Side-chain requirements for a minibinder against an EfeO-type cupredoxin-like domain

The site on this target, an EfeO-type cupredoxin-like domain-containing protein from a Pseudomonadota bacterium, is made mostly of loops that mix hydrophobic side chains with acidic and polar groups. A binder must bury the former without leaving the latter short of hydrogen-bond partners. All structures and binding effects described here are predictions, and none is measured.

Target sequence: MKRGKIYMVLASSLYLAACGAGEDGFVEPTGNRLAEISAIVEAVDWSNAEERTVVLDEFNFTPANLTFKINQPYELTLSNGGGVGHNFVSSAFFDSIAVKGLVFADGEVNLPLLESVALETGESKILIFVPLTAGTFPLVCDQPLHETFGMEGMITIE

Starting binder, 65 residues: QRSERRRRRLPFPVTDAMLEGVLDRIGEAGDDHLEEIGERVADELPDPEDVEDFVEVVLDFRAAQ

Predicted structure:
């Protein structure tokens, strides 16, 4: 496995990097899901995207409570300002949005199906998305012990 | 050092930054809070030696501050 500018995670391929955050949590496409997301993304006016930021550290999401509006596009910067790796984990939230892209320092993934985003120390990624379904979704870091020490939050789409 | 060897035995990375965060969460209160650390982590760390090593790493780090 190589460090790439654009990649898809395959079950048999592992990117070996410095210890810390895991890999982004990609979901295998099923049925017409990718085509549905592509059509939604094509219809959005991304020039209206609102910028938001969440900082991750030991043991916080800041802010811990996130609110997004249905059909409003966003560019959410996720930044790890801590000394260890952190993960932004919310599978139900990711199921409730259409992701245009995930941008990182050396590339991007177009139309990713995600359940989590991983951030090594000092790393930032931009999640470009539009919320589709109203709800309240738990947010956690799944690094060992991080949730146990309180690394959790809540995401609301309304 | 013995604390550093304990850190390396744990099945996940432990850094000073992580340990600073742990101390902030539990405060600087006495042994009752340290037992609370062990109880909190025991549900997630199935090997009791890992729980013991983690608690000792926290204690050693606190003593060095």
């Amino acid at each position: 496995m190589k460090r790439g500018k654009i990649y898809m995670v395959l079950a048999s391929s592992l990117y070996l990097a410095a210890c810390g955050a895991g890999e982004d949590g990609f979901v295998e496409p099923t049925g017409n899901r990718l085509a549905e997301i592509s059509a939604i993304v094509e219809a959005v006016d991304w020039s209206n995207a609102e910028e938001r930021t969440v900082v991750l550290d030991e043991f916080n999401f800041t802010p811990a409570n996130l609110t997004f509006k249905i059909n409003q596009p966003y560019e959410l910067t996720l930044s790890n300002g801590g000394g260890v790796g952190h993960n932004f984990v919310s599978s139900a939230f990711f199921d409730s949005i259409a992701v245009k892209g995930l941008v990182f320092a050396d590339g991007e993934v177009n139309l990713p199906l995600l359940e989590s985003v991983a951030l090594e120390t000092g790393e930032s990624k931009i999640l470009i998305f539009v919320p589709l379904t109203a709800g309240t979704f738990p947010l956690v870091c799944d690094q060992p012990l991080h949730e146990t020490f309180g690394m959790e939050g809540m995401i609301t789409i309304e | 050092q013995r604390s550093e060897r304990r850190r390396r035995r744990l099945p996940f990375p432990v850094t000073d930054a992580m340990l600073e965060g742990v101390l902030d969460r539990i405060g600087e209160a006495g042994d009752d809070h340290l037992e609370e650390i062990g109880e909190r982590v025991a549900d997630e760390l199935p090997d009791p030696e890992d729980v013991e090593d983690f608690v000792e790493v926290v204690l050693d780090f606190r003593a060095a501050q």

In the starting model, binder helices 2, 3 and 4 and neighboring loops gather around target F59, L145 and F149. Each variant is made from the best design so far and compared with it, and a mutation is carried forward only where stated.

(1) In terms of predicted binding, R40→E is a large step backward from the starting design. R40, in binder helix 3, lies against target F149, and the variant has no reliable docked position. Glutamate shortens the side chain and reverses its charge, which may be unfavorable near a loop carrying target E147.

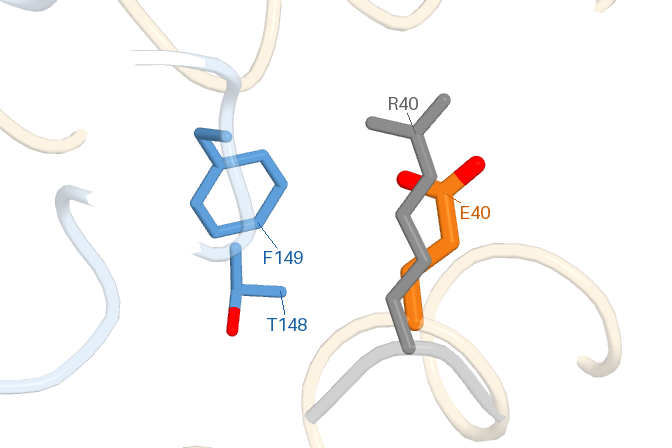
R40→E laid onto the earlier pose near target T148 and F149, with the old side chain gray, the new one orange and target residues blue. Only one of the repeated predictions is pictured each time, with dashes for its possible hydrogen bonds; the description keeps to bonds found in a majority of the models.

(2) Per the model, F54→Y probably lowers affinity sharply. F54, in binder helix 4, contacts target L145 and F149, whereas the tyrosine variant cannot be placed with confidence. The added hydroxyl plausibly finds no partner in this nonpolar setting.

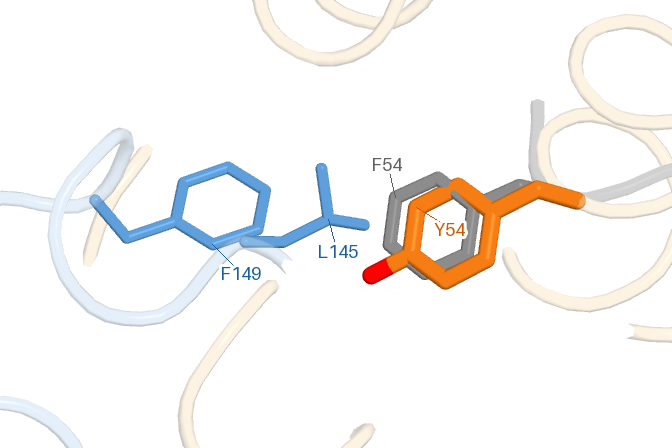
F54→Y beside target L145 and F149.

(3) F12→H is predicted to destabilize the complex greatly. The binder's loop residue F12 rests on target P144 and L145, and with histidine no dependable binding geometry emerges. A smaller, more polar ring presumably covers these hydrophobic residues poorly.

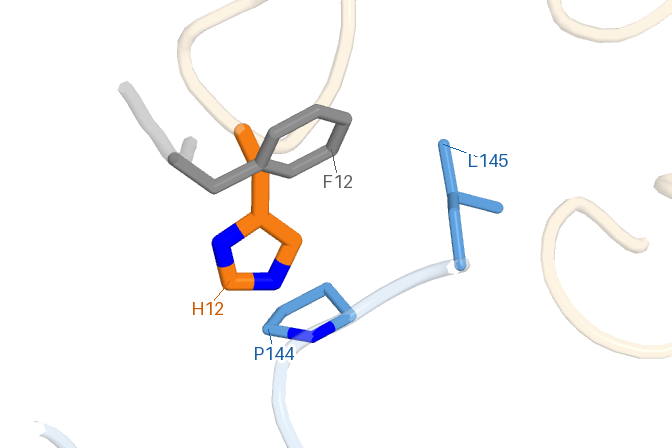
F12→H beside target P144 and L145.

(4) For modelled binding, V41→P is a major setback. V41 touches target L145 and F149 from binder helix 3, and the variant's placement is uncertain. Proline lacks a backbone NH and probably distorts the helix, which also presents R40 and E44.

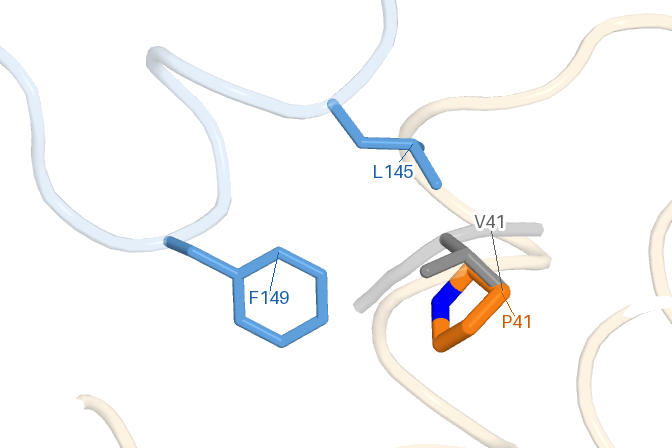
V41→P laid onto the earlier pose near target L145 and F149.

(5) According to the model, V41→I probably leaves affinity about the same. Isoleucine keeps valine's contacts with target L145 and F149, suggesting room for another carbon. Binder M18 also reaches target E58 and V84, without evident benefit.

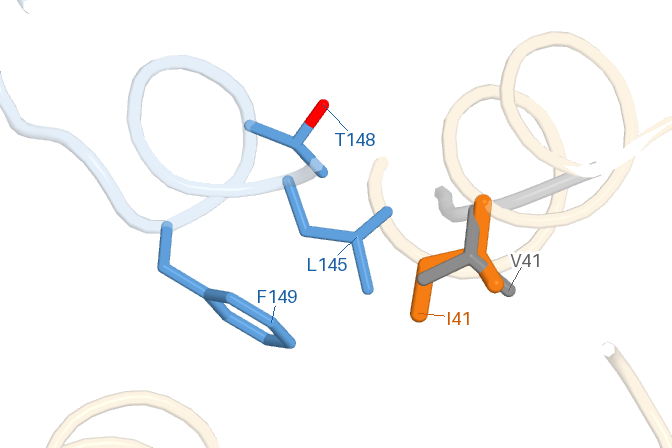
V41→I with target L145, T148 and F149.

(6) The computed outcome of R25→L is a much less stable complex. From binder helix 2, R25 lies against target F59 and F149 and hydrogen-bonds to their backbones and to target N60. Leucine's side chain cannot form such bonds, which likely explains why the variant has no convincing pose.

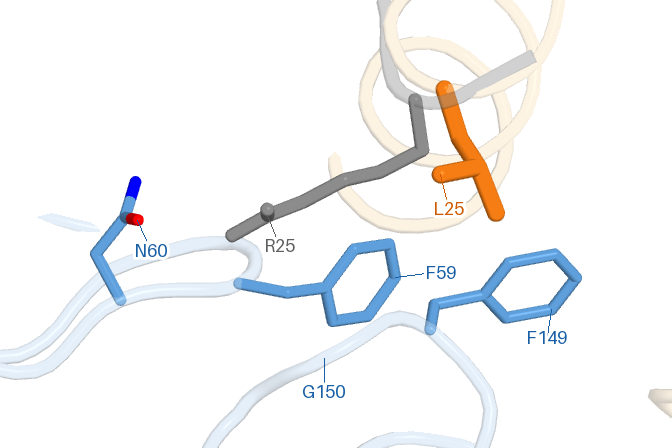
R25→L laid onto the earlier pose near target F59, N60, F149 and G150.

(7) In predicted binding, V22→F is a step backward. Both side chains contact target F59 and F149 from binder helix 2, so the contacts alone do not explain the loss. A ring may be too bulky for the space that valine fills.

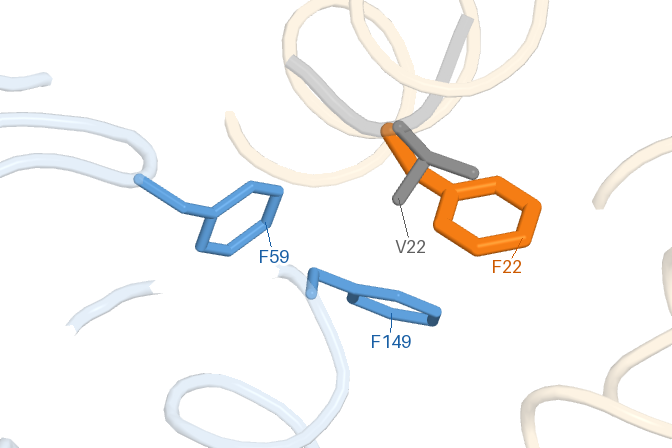
V22→F beside target F59 and F149.

(8) Per the model, M18→F probably boosts affinity. At this position in binder helix 2, phenylalanine keeps methionine's contacts with target F59 and L145 and adds target H146. A broad, rigid ring may fill the space better than a flexible chain, outweighing the contacts lost between binder T15 and target V84 and between binder E44 and target P144. The mutation is carried forward.

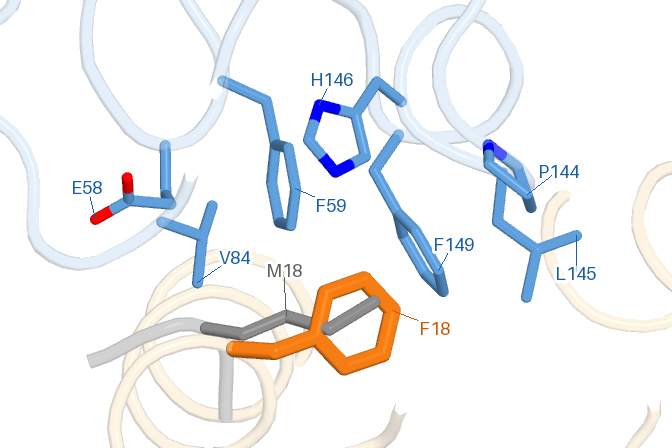
M18→F among target E58, F59, V84, P144, L145, H146 and F149.

(9) A17→S is predicted to stabilize the complex. Alanine, in binder helix 2, touches target G83, whereas serine hydrogen-bonds to target E58. The binder shifts: its T15 now packs against target G83 and V84 and hydrogen-bonds to the G83 backbone, while its F18 leaves target L145 and H146. The gain may reflect both the hydroxyl's pairing with an acidic residue and the new seating. S17 is retained alongside F18.

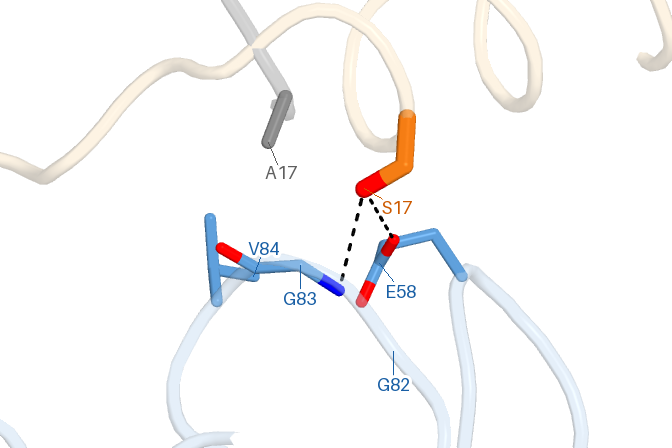
A17→S with target E58, G82, G83 and V84.

(10) In terms of modelled binding, V41→I is neither a gain nor a loss in this new background. The pose moves, and isoleucine contacts target L145 but no longer F149. The position again appears to tolerate either β-branched hydrophobic residue.

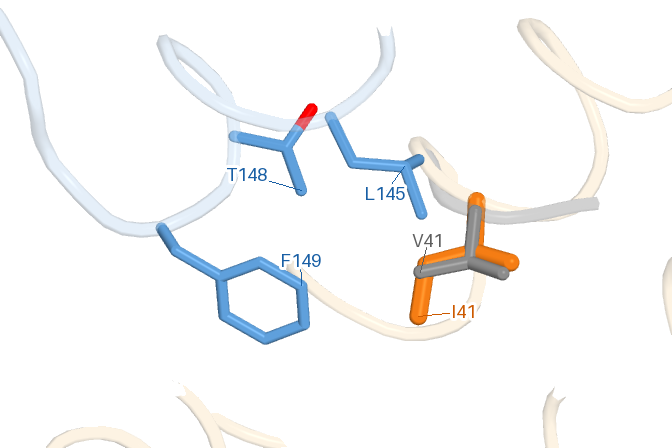
V41→I with target L145, T148 and F149.

(11) The model indicates that L45→F probably lowers affinity greatly. This binder loop position still touches target L145, but the larger ring seems to displace the binder. Its T15 loses both packing and hydrogen bonding with target G83, and its F18 leaves target E58. Restored contacts of binder F18 with target L145 and H146, and of position 17 with target G83, do not compensate.

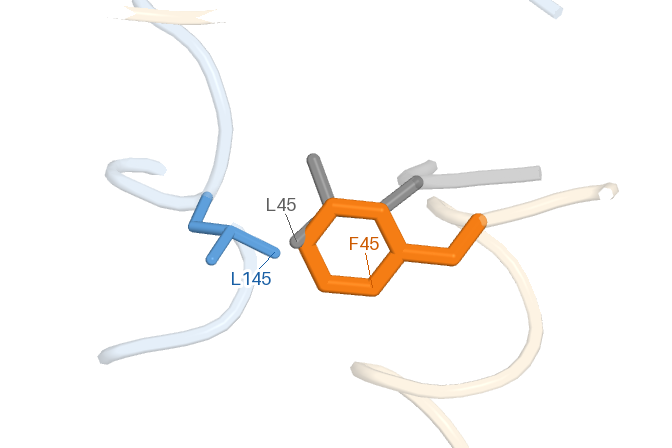
L45→F beside target L145.

(12) The expected outcome of R40→H is a less stable complex. In the best design so far, binder R40 rests on target T148, and histidine keeps that contact in a shifted pose. The contacts leave the loss unexplained, although histidine's shorter reach and largely neutral charge may matter.

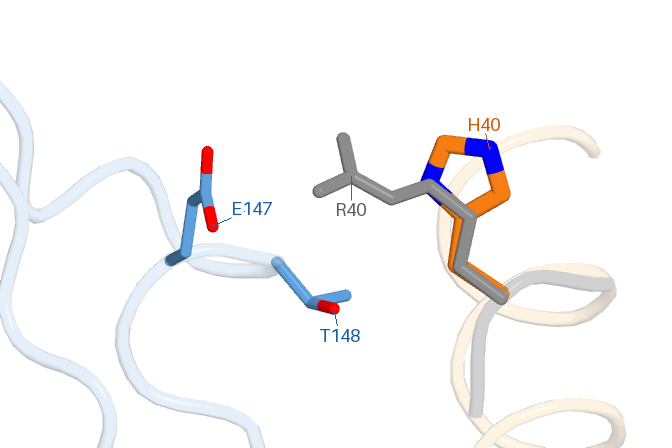
R40→H near target E147 and T148.

(13) For predicted binding, F12→D falls far behind the best design so far. Aspartate touches target P144 but gives up L145. As the binder moves, its T15 separates from target G83 and its F18 from target E58. Like the histidine result, this suggests that the position needs a sizeable nonpolar surface.

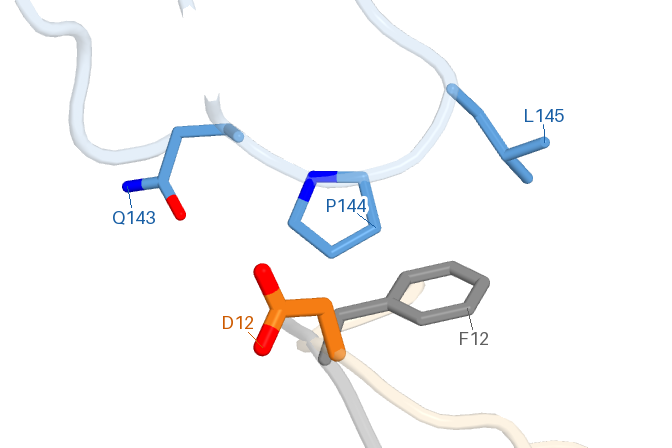
F12→D near target Q143, P144 and L145.

(14) Per the model, V22→L probably reduces affinity sharply. Leucine keeps target F149 but loses F59, and the pose changes. Binder F18 trades target E58 for F149, binder E44 gains packing on target T148, and binder T15 loses packing on target G83. Together with V22→F, this points to a space best suited to a compact side chain.

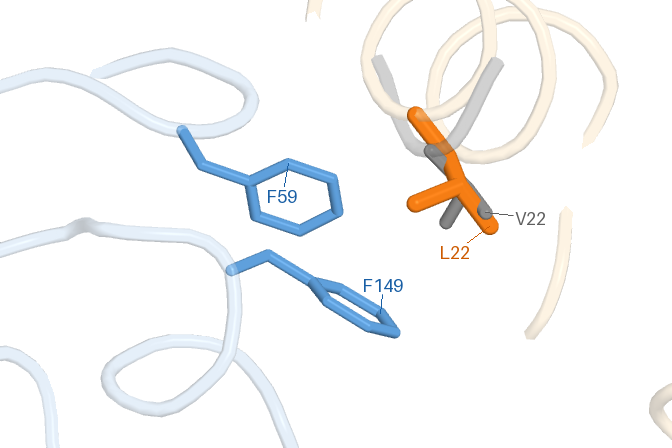
V22→L beside target F59 and F149.

(15) R40→Q is computed to destabilize the complex severely. Where arginine rests on target T148, glutamine only grazes T148 and F149, and in the altered pose binder L45 loses target L145. Every replacement tried here is shorter and less positive than arginine, so reach, charge or both may be responsible.

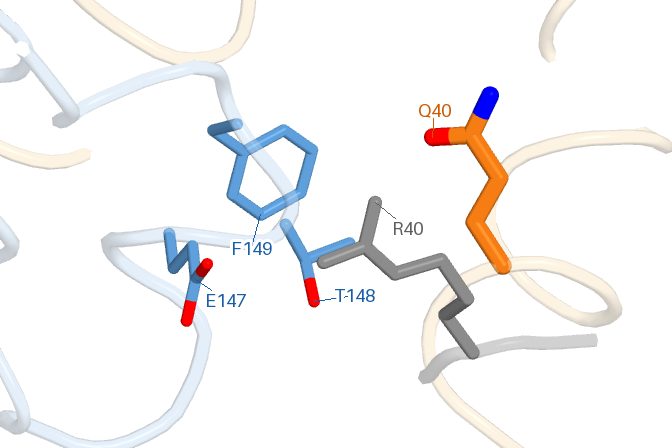
R40→Q near target E147, T148 and F149.

(16) In modelled binding, F54→Y is a step backward from the best design so far. This time tyrosine has a defined position against target L145 and F149, but the binder shifts, losing the packing of its T15 on target G83 and its F18 on target E58. A poorly accommodated hydroxyl would fit both tyrosine results.

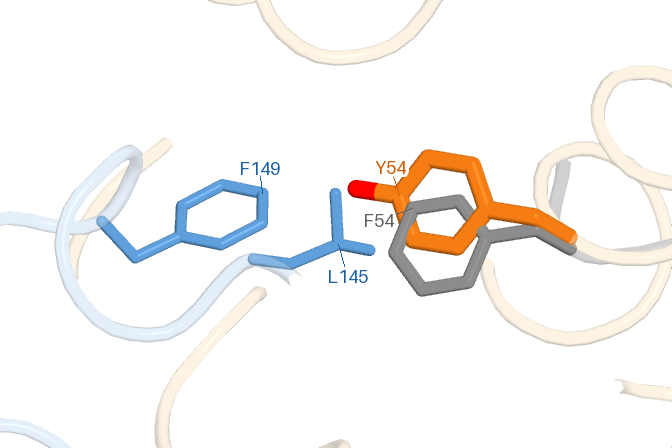
F54→Y beside target L145 and F149.

(17) According to the model, P13→V probably makes little difference to affinity. Either residue contacts target V84 from the binder loop. The pose shifts, and binder T15 and F18 again lose their packing on target G83 and E58, respectively. Those losses alone therefore seem insufficient to explain the declines in other variants.

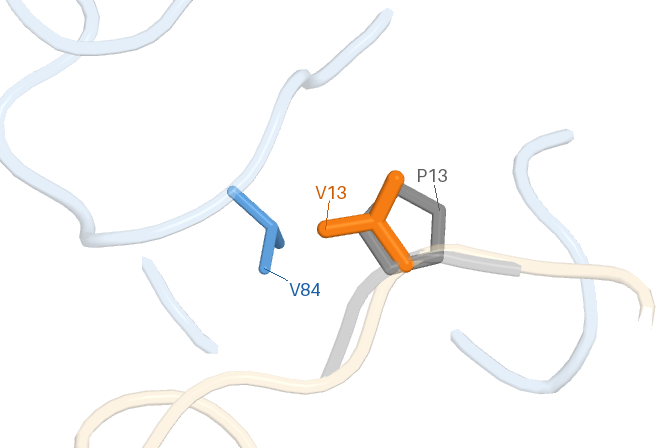
P13→V beside target V84.

The best design overall carries M18→F and A17→S. It is predicted to bind far better than the starting design, and its interface is modelled with confidence.

Final binder: QRSERRRRRLPFPVTDSFLEGVLDRIGEAGDDHLEEIGERVADELPDPEDVEDFVEVVLDFRAAQ

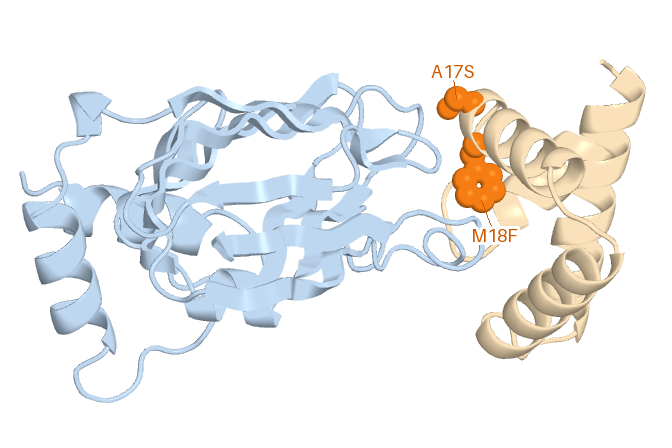
The final complex, with the target pale blue, the binder pale orange and the side chains that differ from the start as orange spheres.

The predictions favor closely fitted nonpolar cover for target F59, P144, L145 and F149. On the binder, this means phenylalanine at 12 and 54, a compact valine at 22, valine or isoleucine at 41, and leucine at 45. Position 18 benefits from phenylalanine, which finally sits against target E58, F59 and V84, while position 13 accepts proline or valine.

Around this patch, the predictions favor specific polar side chains: serine at binder position 17 for target E58, arginine at 25 for target N60 and the F59 and F149 backbones, and arginine at 40 against target T148. Binder T15 and E44 also form modelled hydrogen bonds, to target G83 and to target L145 and T148 respectively, but neither is tested by mutation. The changes to avoid, on these predictions, are polar groups at 12 or 54, extra bulk at 22 or 45, proline at 41, and loss of the arginine at 25 or 40.